# A minibinder against a CatB-related O-acetyltransferase

The surface this binder covers combines the hydrophobic side chains of several target strands with neighboring loops and a helical edge, mixing aromatic, charged and exposed backbone groups. It belongs to a CatB-related O-acetyltransferase from Sphingomonadales. The 69-residue minibinder meets it mainly through its second helix and the preceding loop. All structures and binding effects described here are computed, and none has been measured.

Target sequence: MTDTKDILSALSVQIEPGVRIGYPDPREALIEPPVLIRPGTYDIDFIGAFTFMGGRQTELRHVWMIGRFCSIAYNIMAGVEEHPTDFLSPSPMFQGAFDWKQAERFRTDNRDILSHSSHKWWSRRDTEFGKIRIGSDVWIGEGALIRRGITIGDGAVIASRAVVTKDVPPYAIVGGTPARILRYRFEPAVIDALLRLSWWSYGLSALAGVDMSDIHQAIDRIDQNIATGNAKVYQTPLVQIDAAGGVGLLRHDAAGFVPITLEQWLDDPASR

Starting binder: MDEELIEMHRKVLDSINHKSPSLEFALLFFQFATVIAELRSSKDGDDEKLTSKARRLYNEIVYENENYS

This is the structural model for those sequences.
């Protein structure tokens, strides 16, 4: 008996056909429901609730976290591999890529020195070109290209077809090739208030009575919902996808995250 | 009211210098953010158990951040 489709359906984790989790190989990922993932390749450690992404030829590599309420369009290319430009050659064939027969003797005859330079590059690459972090309430437009190792702040907007090579501040709107800050979504005082509120931490409960089109009313109402205790921290079991493609469920409790079964979750009053 | 812990959370976000943080580190960060949100919506505002948990998680994050070079 498999719980995979039952778990995904019960938690509203929608993974369309043509989704690959992990790159180059399958790997573990955590998903905070609900989420919609459209066709593409997704090397992501953690995906926050109320986020949708993907479609067409989307490829997200070397992503650490994507926050809550993100709108990530299709044809996104993120975290493409870096190559050493200060080695004799940037070609990954000298770091073990490609099984070309023409290179077999070369690799055999030069194994030790190639291993030495390869480990130099791999160590430097992982130190210099880290993982991408995407905050909450981020909008990434169609066809954007995002360089490995950058941070995209909460509430930021990446315009369609932007080439993002530097960190994006919270609530900034960036665009162009290379991308630059075009403007901010709101005046600084409003941005400061929104970041202090971090309404996405409460999921939908902070948004009771909020007029999405009136930012000042929204801020006042969210602040009231938090202050009165009407807003509750959003907590849900995490869906764990392991490297073998198995699907598990983790519940947050006092000691951290512990495995539970779908039946244990369905019996929990919090599931209703 | 827990301005120190809110500033700690902001400092963590601004000063993460992990280049390749792990999935386990994501869970740690997620737990910390959750506790900060709980403190901000707490009726007491100075819940000692939550504050102690937040400081413990903050120290754990700082340790991971400093030793992941």
């Amino acid at each position: 008996m498999t719980d995979t489709k039952d778990i995904l359906s019960a938690l509203s984790v929608q993974i369309e056909p043509g989704v690959r989790i992990g790159y180059p190989d399958p790997r573990e990922a955590l998903i905070e429901p609900p989420v919609l993932i459209r066709p593409g390749t997704y090397d992501i450690d953690f995906i926050g609730a109320f986020t949708f992404m993907g479609g067409r030829q989307t490829e997200l590599r070397h992503v650490w976290m994507i926050g809550r309420f993100c709108s990530i369009a299709y044809n996104i290319m993120a975290g493409v591999e870096e190559h050493p430009t200060d080695f004799l050659s940037p070609s990954p064939m000298f770091q073990g890529a490609f099984d070309w027969k023409q290179a077999e003797r070369f690799r055999t005859d030069n194994r030790d020195i190639l291993s030495h330079s390869s480990h130099k590059w791999w160590s430097r690459r992982d130190t210099e070109f880290g993982k991408i972090r995407i905050g909450s309430d981020v909008w990434i437009g169609e066809g954007a290209l995002i360089r490995r190792g950058i941070t995209i702040g909460d509430g930021a907007v990446i315009a369609s077809r932007a080439v993002v090579t530097k960190d994006v501040p919270p609530y900034a709107i960036v665009g162009g090739t290379p991308a630059r800050i075009l403007r901010y979504r709101f005046e600084p005082a409003v941005i400061d208030a929104l970041l202090r509120l971090s309404w996405w931490s409460y999921g939908l409960s902070a948004l009771a009575g909020v007029d999405m089109s009136d930012i000042h009313q929204a801020i006042d109402r969210i602040d009231q919902n938090i202050a009165t205790g009407n807003a509750k921290v959003y907590q849900t079991p995490l869906v764990q996808i392991d490297a073998a493609g198995g699907v598990g469920l983790l519940r947050h409790d006092a000691a951290g995250f512990v495995p539970i079964t779908l039946e244990q979750w369905l019996d929990d009053p919090a599931s209703r | 009211m827990d301005e120190e812990l809110i500033e700690m959370h902001r400092k963590v976000l601004d000063s993460i210098n992990h280049k390749s943080p792990s999935l386990e580190f994501a869970l740690l960060f997620f737990q910390f953010a959750t506790v900060i949100a709980e403190l901000r919506s707490s009726k007491d505002g100075d819940d000692e158990k939550l504050t102690s948990k937040a400081r413990r998680l903050y120290n754990e994050i700082v340790y991971e951040n400093e030793n992941y070079s």

Each step mutates the current lead, the best design so far, and is judged against it.

## The second helix and its surroundings

Step 1. Binder Phe30 rests against target Glu32, Phe46 and Phe257. What does F30Y do?

Prediction: The variant is expected to be a stronger binder and becomes the current lead. Tyr30 keeps those contacts, reaches target Leu238 and hydrogen-bonds to Glu32. The hydroxyl probably satisfies the acid while the ring preserves aromatic packing. Binder Glu3 and Ile6 also engage target Arg196, and binder Ser20 meets target Lys131.

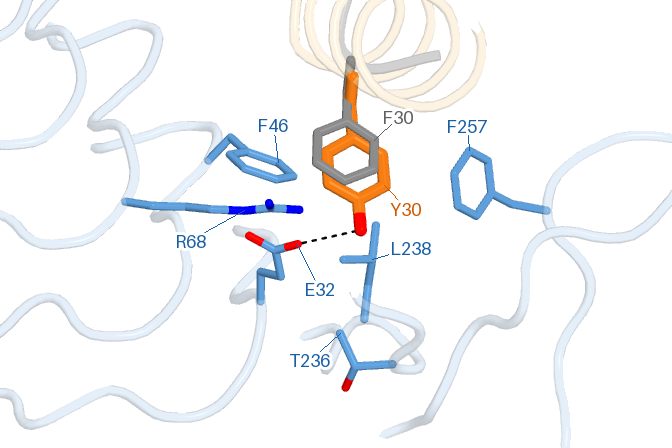
F30Y near target Glu32, Phe46, Leu238 and Phe257, with the old side chain gray, the new one orange and target residues blue. Throughout, dashed lines are the polar contacts of just the one model drawn; only those that persist from model to model count as bonds in the text.

Step 2. Binder Lys19 grazes target Gly130 and Lys131, and Leu27 lies on target Leu30 and Phe257. Binder Arg40 hydrogen-bonds to the target backbone at Arg196 and Leu197, and Lys53 to target His252. How does K19A/L27K/R40Q/K53Y fare?

Prediction: Modelled binding is essentially unchanged, so the lead stays. Ala19 remains peripheral, Lys27 keeps leucine's partners, Gln40 has no lasting contact, and Tyr53 bonds to the backbone of target Ala254. Gains and losses may cancel.

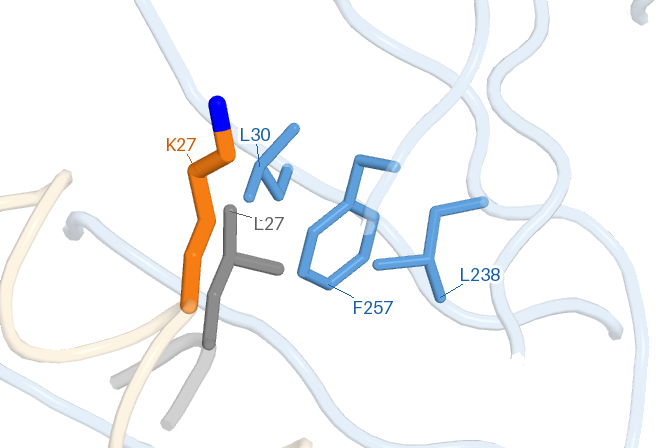
L27K beside target Leu30, Leu238 and Phe257.

Step 3. Binder loop residue Ser22 hydrogen-bonds through its backbone to target Trp64. Does S22D matter?

Prediction: The predicted effect is neutral, and the mutation is not kept. Asp22 makes the same bond, which requires no particular side chain.

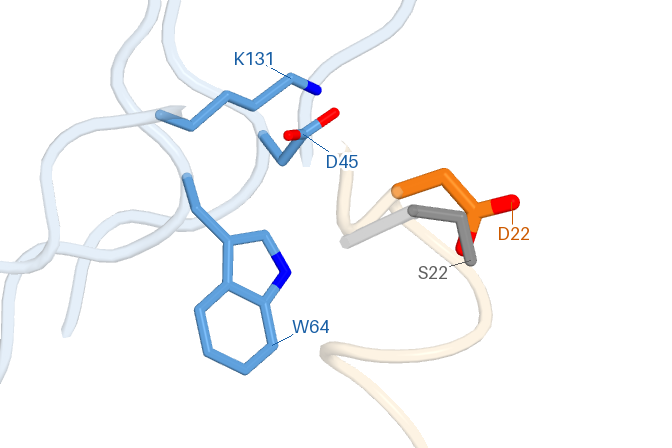
S22D with target Asp45, Trp64 and Lys131.

Step 4. Early in the second helix, binder Leu23 nestles against target Glu28, Leu30 and Asp45. What follows from L23K?

Prediction: The variant is predicted to bind worse and is dropped. Lys23 keeps these neighbors and forms a salt bridge with Glu28. That pairing may not repay the cost of partly burying a charge where leucine fits.

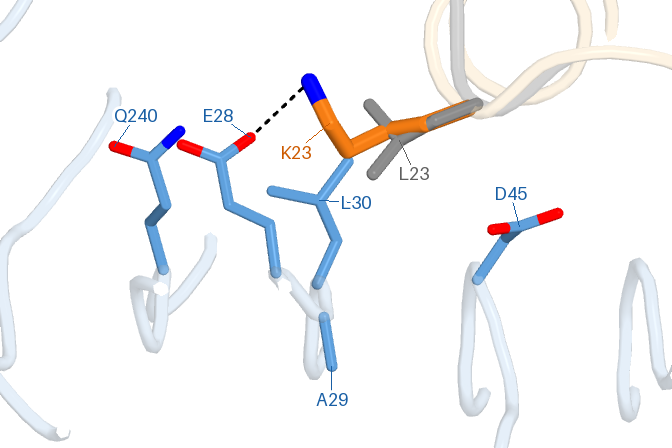
L23K among target Glu28, Ala29, Leu30, Asp45 and Gln240.

Step 5. Binder Ile6 touches target Arg196, Pro21 contacts target Trp64 and Lys131, and Leu23 sits as before. Binder Ser41 lies against target Tyr202 and bonds to the backbone of Ala231. What about I6M/P21L/L23K/S41E?

Prediction: This combination underperforms in silico and is set aside. Met6 hardly reaches Arg196, Leu21 keeps proline's contacts, Lys23 pairs with Glu28 but leaves Asp45, and Glu41 shifts to target Lys232. L23K is a plausible contributor, given its result alone.

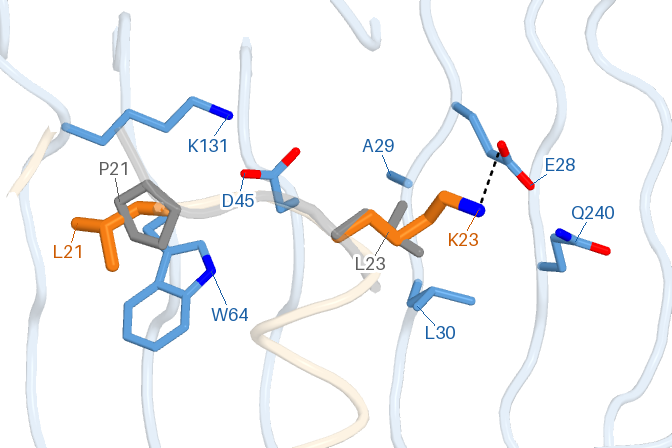
L23K and P21L near target Glu28, Leu30, Asp45, Trp64 and Lys131.

Step 6. Binder Phe25 leans on target Trp64, Ala26 on Trp64 and Met65, and Leu27 on Leu30 and Phe257. Binder Gln31 touches target Phe257 and hydrogen-bonds to His252. How does F25L/A26L/L27F/Q31E compare?

Prediction: It is expected to be a weaker binder, and the lead stands. Leu25 and Phe27 retain their partners, Leu26 trades Met65 for target Phe46, and Glu31 only touches His252. Reshaping so much of one helix face may spoil the fit, though no single mutation can be blamed.

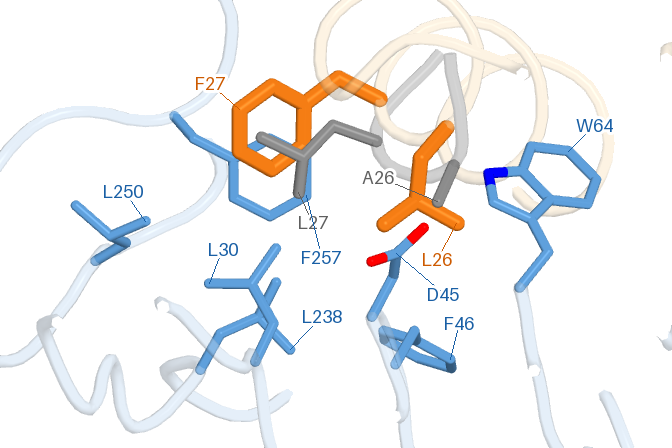
A26L and L27F facing target Leu30, Phe46, Trp64 and Phe257.

## The loop and the third helix

Step 7. Binder Ser22 has its backbone bond to target Trp64, while Lys53, in the third helix, bonds to target His252. What is the effect of S22Q/K53E?

Prediction: The pair is predicted to impair binding severely and is discarded. Gln22 keeps the backbone bond, Glu53 has no stable partner, and the binder's first helix loses target Arg196. An acid at 53 may be unwelcome near target Asp253, but Gln22 could also contribute.

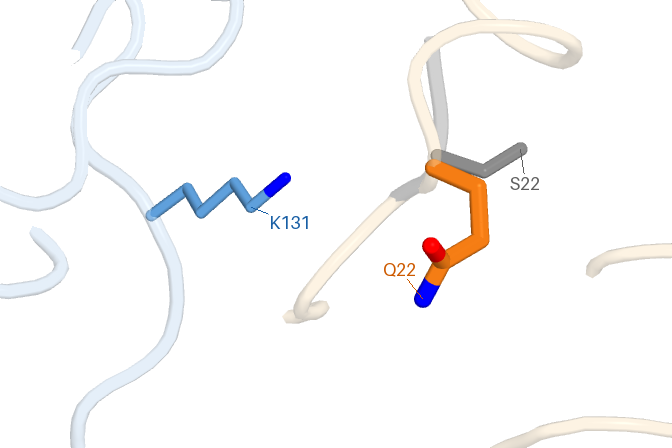
S22Q near target Lys131.

Step 8. With binder Lys53 bonded to target His252, what does K53R bring?

Prediction: It performs about equally in silico, leaving the lead unchanged. Arg53 keeps the bond, adds one to the backbone of target Asp253 and touches Ala254. At this presumably exposed edge, extra bonds may simply replace those to water.

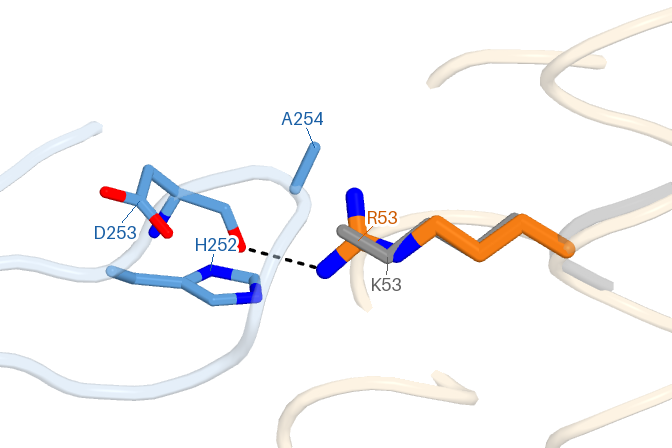
K53R beside target His252, Asp253 and Ala254.

Step 9. Binder Ser22 contacts target Trp64 through its backbone. How does S22K turn out?

Prediction: The predicted effect is negative, so serine stays. The backbone bond survives, but the first helix again loses target Arg196. Since aspartate is tolerated here, lysine's length or its charge near target Lys131 may be the problem.

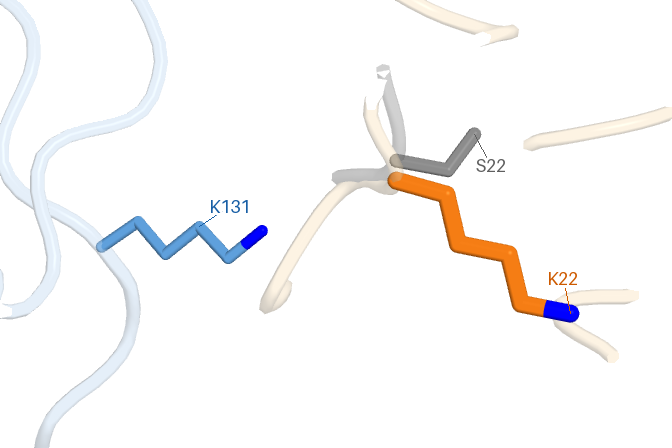
S22K near target Lys131.

Step 10. Binder Ser20 touches target Lys131, and Ala26 sits against target Trp64 and Met65. Does S20N/A26L shift the balance?

Prediction: Computed binding is about the same, and neither mutation is retained. Asn20 only brushes target Asp126 and Lys131, while Leu26 again exchanges Met65 for Phe46. There seems to be room for leucine, without evident benefit.

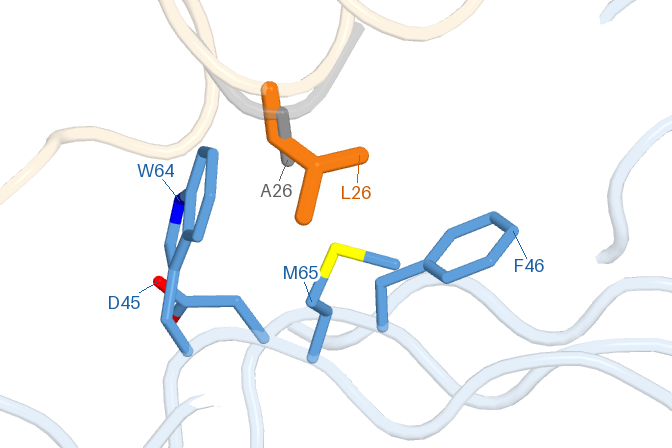
A26L among target Asp45, Phe46, Trp64 and Met65.

## The helical edge of the target

Step 11. Binder Ala37 lies against target Ser201 and Tyr202, with its backbone bonded to Tyr202. What happens with A37E?

Prediction: The mutation is predicted to impair binding and is left behind. Glu37 hydrogen-bonds to Ser201 and touches target Val233, but loses Tyr202, while the first helix loses Arg196. A small side chain probably lets the binder sit closer.

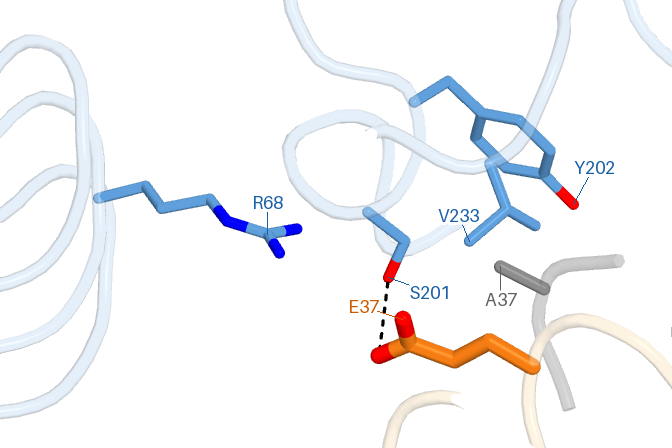
A37E with target Arg68, Ser201, Tyr202 and Val233.

## The loop and its flanking helices

Step 12. Binder Glu3 forms a salt bridge with target Arg196, Ser20 touches Lys131, Pro21 contacts Trp64 and Lys131, and Gln31 meets His252 and Phe257. How does E3D/S20N/P21L/Q31E perform?

Prediction: It outperforms the current lead in silico, and all four mutations carry forward. Asp3, Leu21 and Glu31 preserve their predecessors' contacts, while Asn20 has no consistent partner. Binder His18 now touches target Gly130 and Gly149 and bonds to the Lys131 backbone, although binder Ala37 loses its bond to Tyr202. The loop may have settled differently, but the credit cannot be divided.

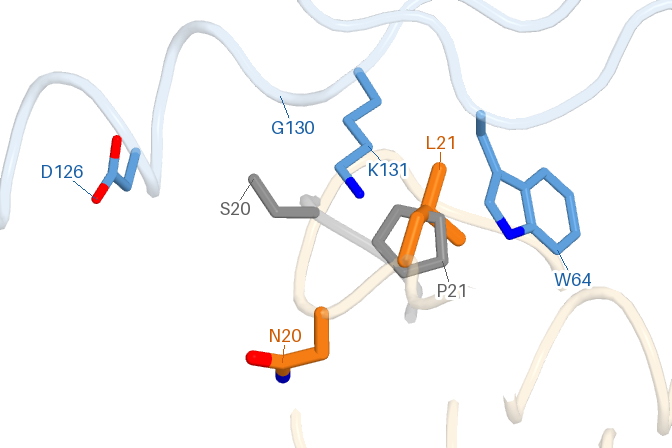
P21L and S20N near target Trp64, Asp126, Gly130 and Lys131.

Step 13. Binder His18 lies against target Gly130, Gly149 and Ile150, hydrogen-bonding to Thr151 and the backbones of Lys131 and Gly149. What does H18F do?

Prediction: The variant is predicted to bind worse, so histidine remains. Phe18 moves to target Trp64 and Arg133, and the binder loses contact with Thr127 and Arg196. A bulky ring without polar groups seems ill suited to this backbone-lined site.

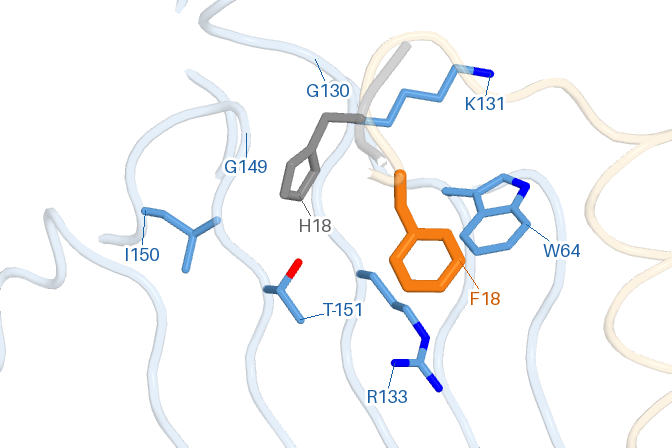
H18F with target Trp64, Gly130, Lys131, Arg133, Gly149 and Thr151.

Step 14. Binder Lys19 touches target Thr127, Leu23 contacts Glu28, Ala29, Leu30 and Asp45, Phe25 leans on Trp64, and Ser41 meets Tyr202 and Ala231. What results from K19R/L23F/F25M/S41G?

Prediction: The set underperforms in silico and is not adopted. Phe23 and Met25 keep their partners, but Arg19 finds none, and Gly41 scarcely reaches Tyr202. Losing serine's bond to Ala231 and placing flexible glycine in a helix could both contribute.

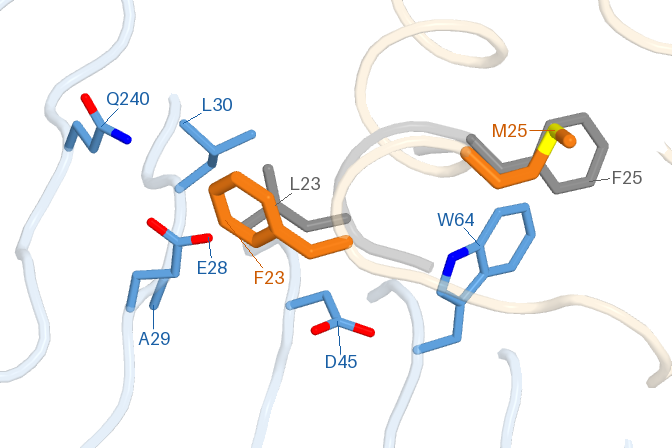
L23F and F25M near target Glu28, Leu30, Asp45 and Trp64.

Step 15. Binder His18 bonds to target Lys131, Gly149 and Thr151, and Ser22 to Trp64. What comes of H18G/S22D?

Prediction: The pair is predicted to improve binding and becomes the lead. Gly18 makes only glancing contact, and Asp22 keeps the backbone bond. Binder Asn17 now hydrogen-bonds to target Arg133, Lys19 pairs backbone to backbone with Lys131, and Ala26 reaches Phe46, while Lys53 releases His252. Glycine may free the loop to lie differently. S22D alone was neutral in an earlier lead, but neither mutation is isolated here.

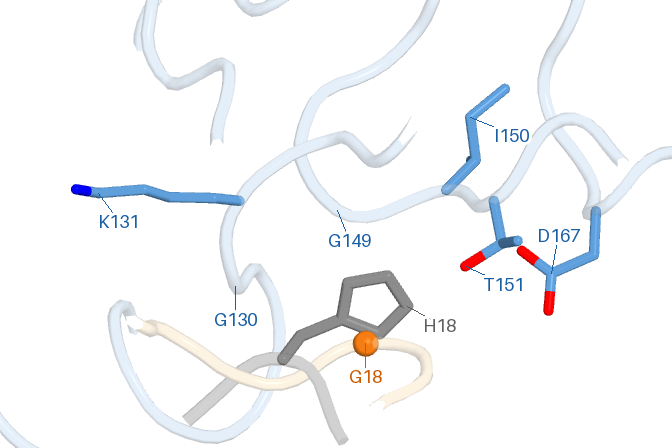
H18G near target Gly130, Lys131, Gly149, Ile150 and Thr151.

## The whole interface

The best design carries E3D/H18G/S20N/P21L/S22D/F30Y/Q31E. It is predicted to bind far better than the start, with a confidently modelled interface.

Final binder: MDDELIEMHRKVLDSINGKNLDLEFALLFYEFATVIAELRSSKDGDDEKLTSKARRLYNEIVYENENYS

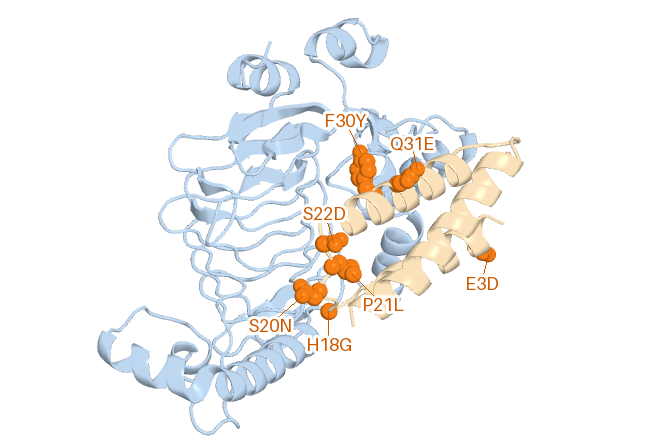
The final complex, with the target pale blue, the binder pale orange and side chains that differ from the start as orange spheres.

The predictions favor a hydrophobic core with well-placed polar groups. Binder Ile16, Leu21, Phe25, Ala26 and Phe29 gather around target Trp64, and Leu23 and Leu27 cover target Leu30. Tyrosine at binder position 30 has the clearest individual support, packing on target Phe46 and Phe257 while bonding to Glu32.

At the target's helical edge, they favor small Ala37 and Ser41 beside Tyr202, and the improved designs all pair an acid at binder position 3 with Arg196. In the binder loop, they favor backbone bonds to target Lys131 and Trp64, with Gly18 and Asp22 supported as a pair.

They argue against lysine at binder positions 22 and 23, phenylalanine at 18, glutamate at 37 and especially the S22Q/K53E combination. An added salt bridge or hydrogen bond does not by itself ensure better predicted binding on this surface.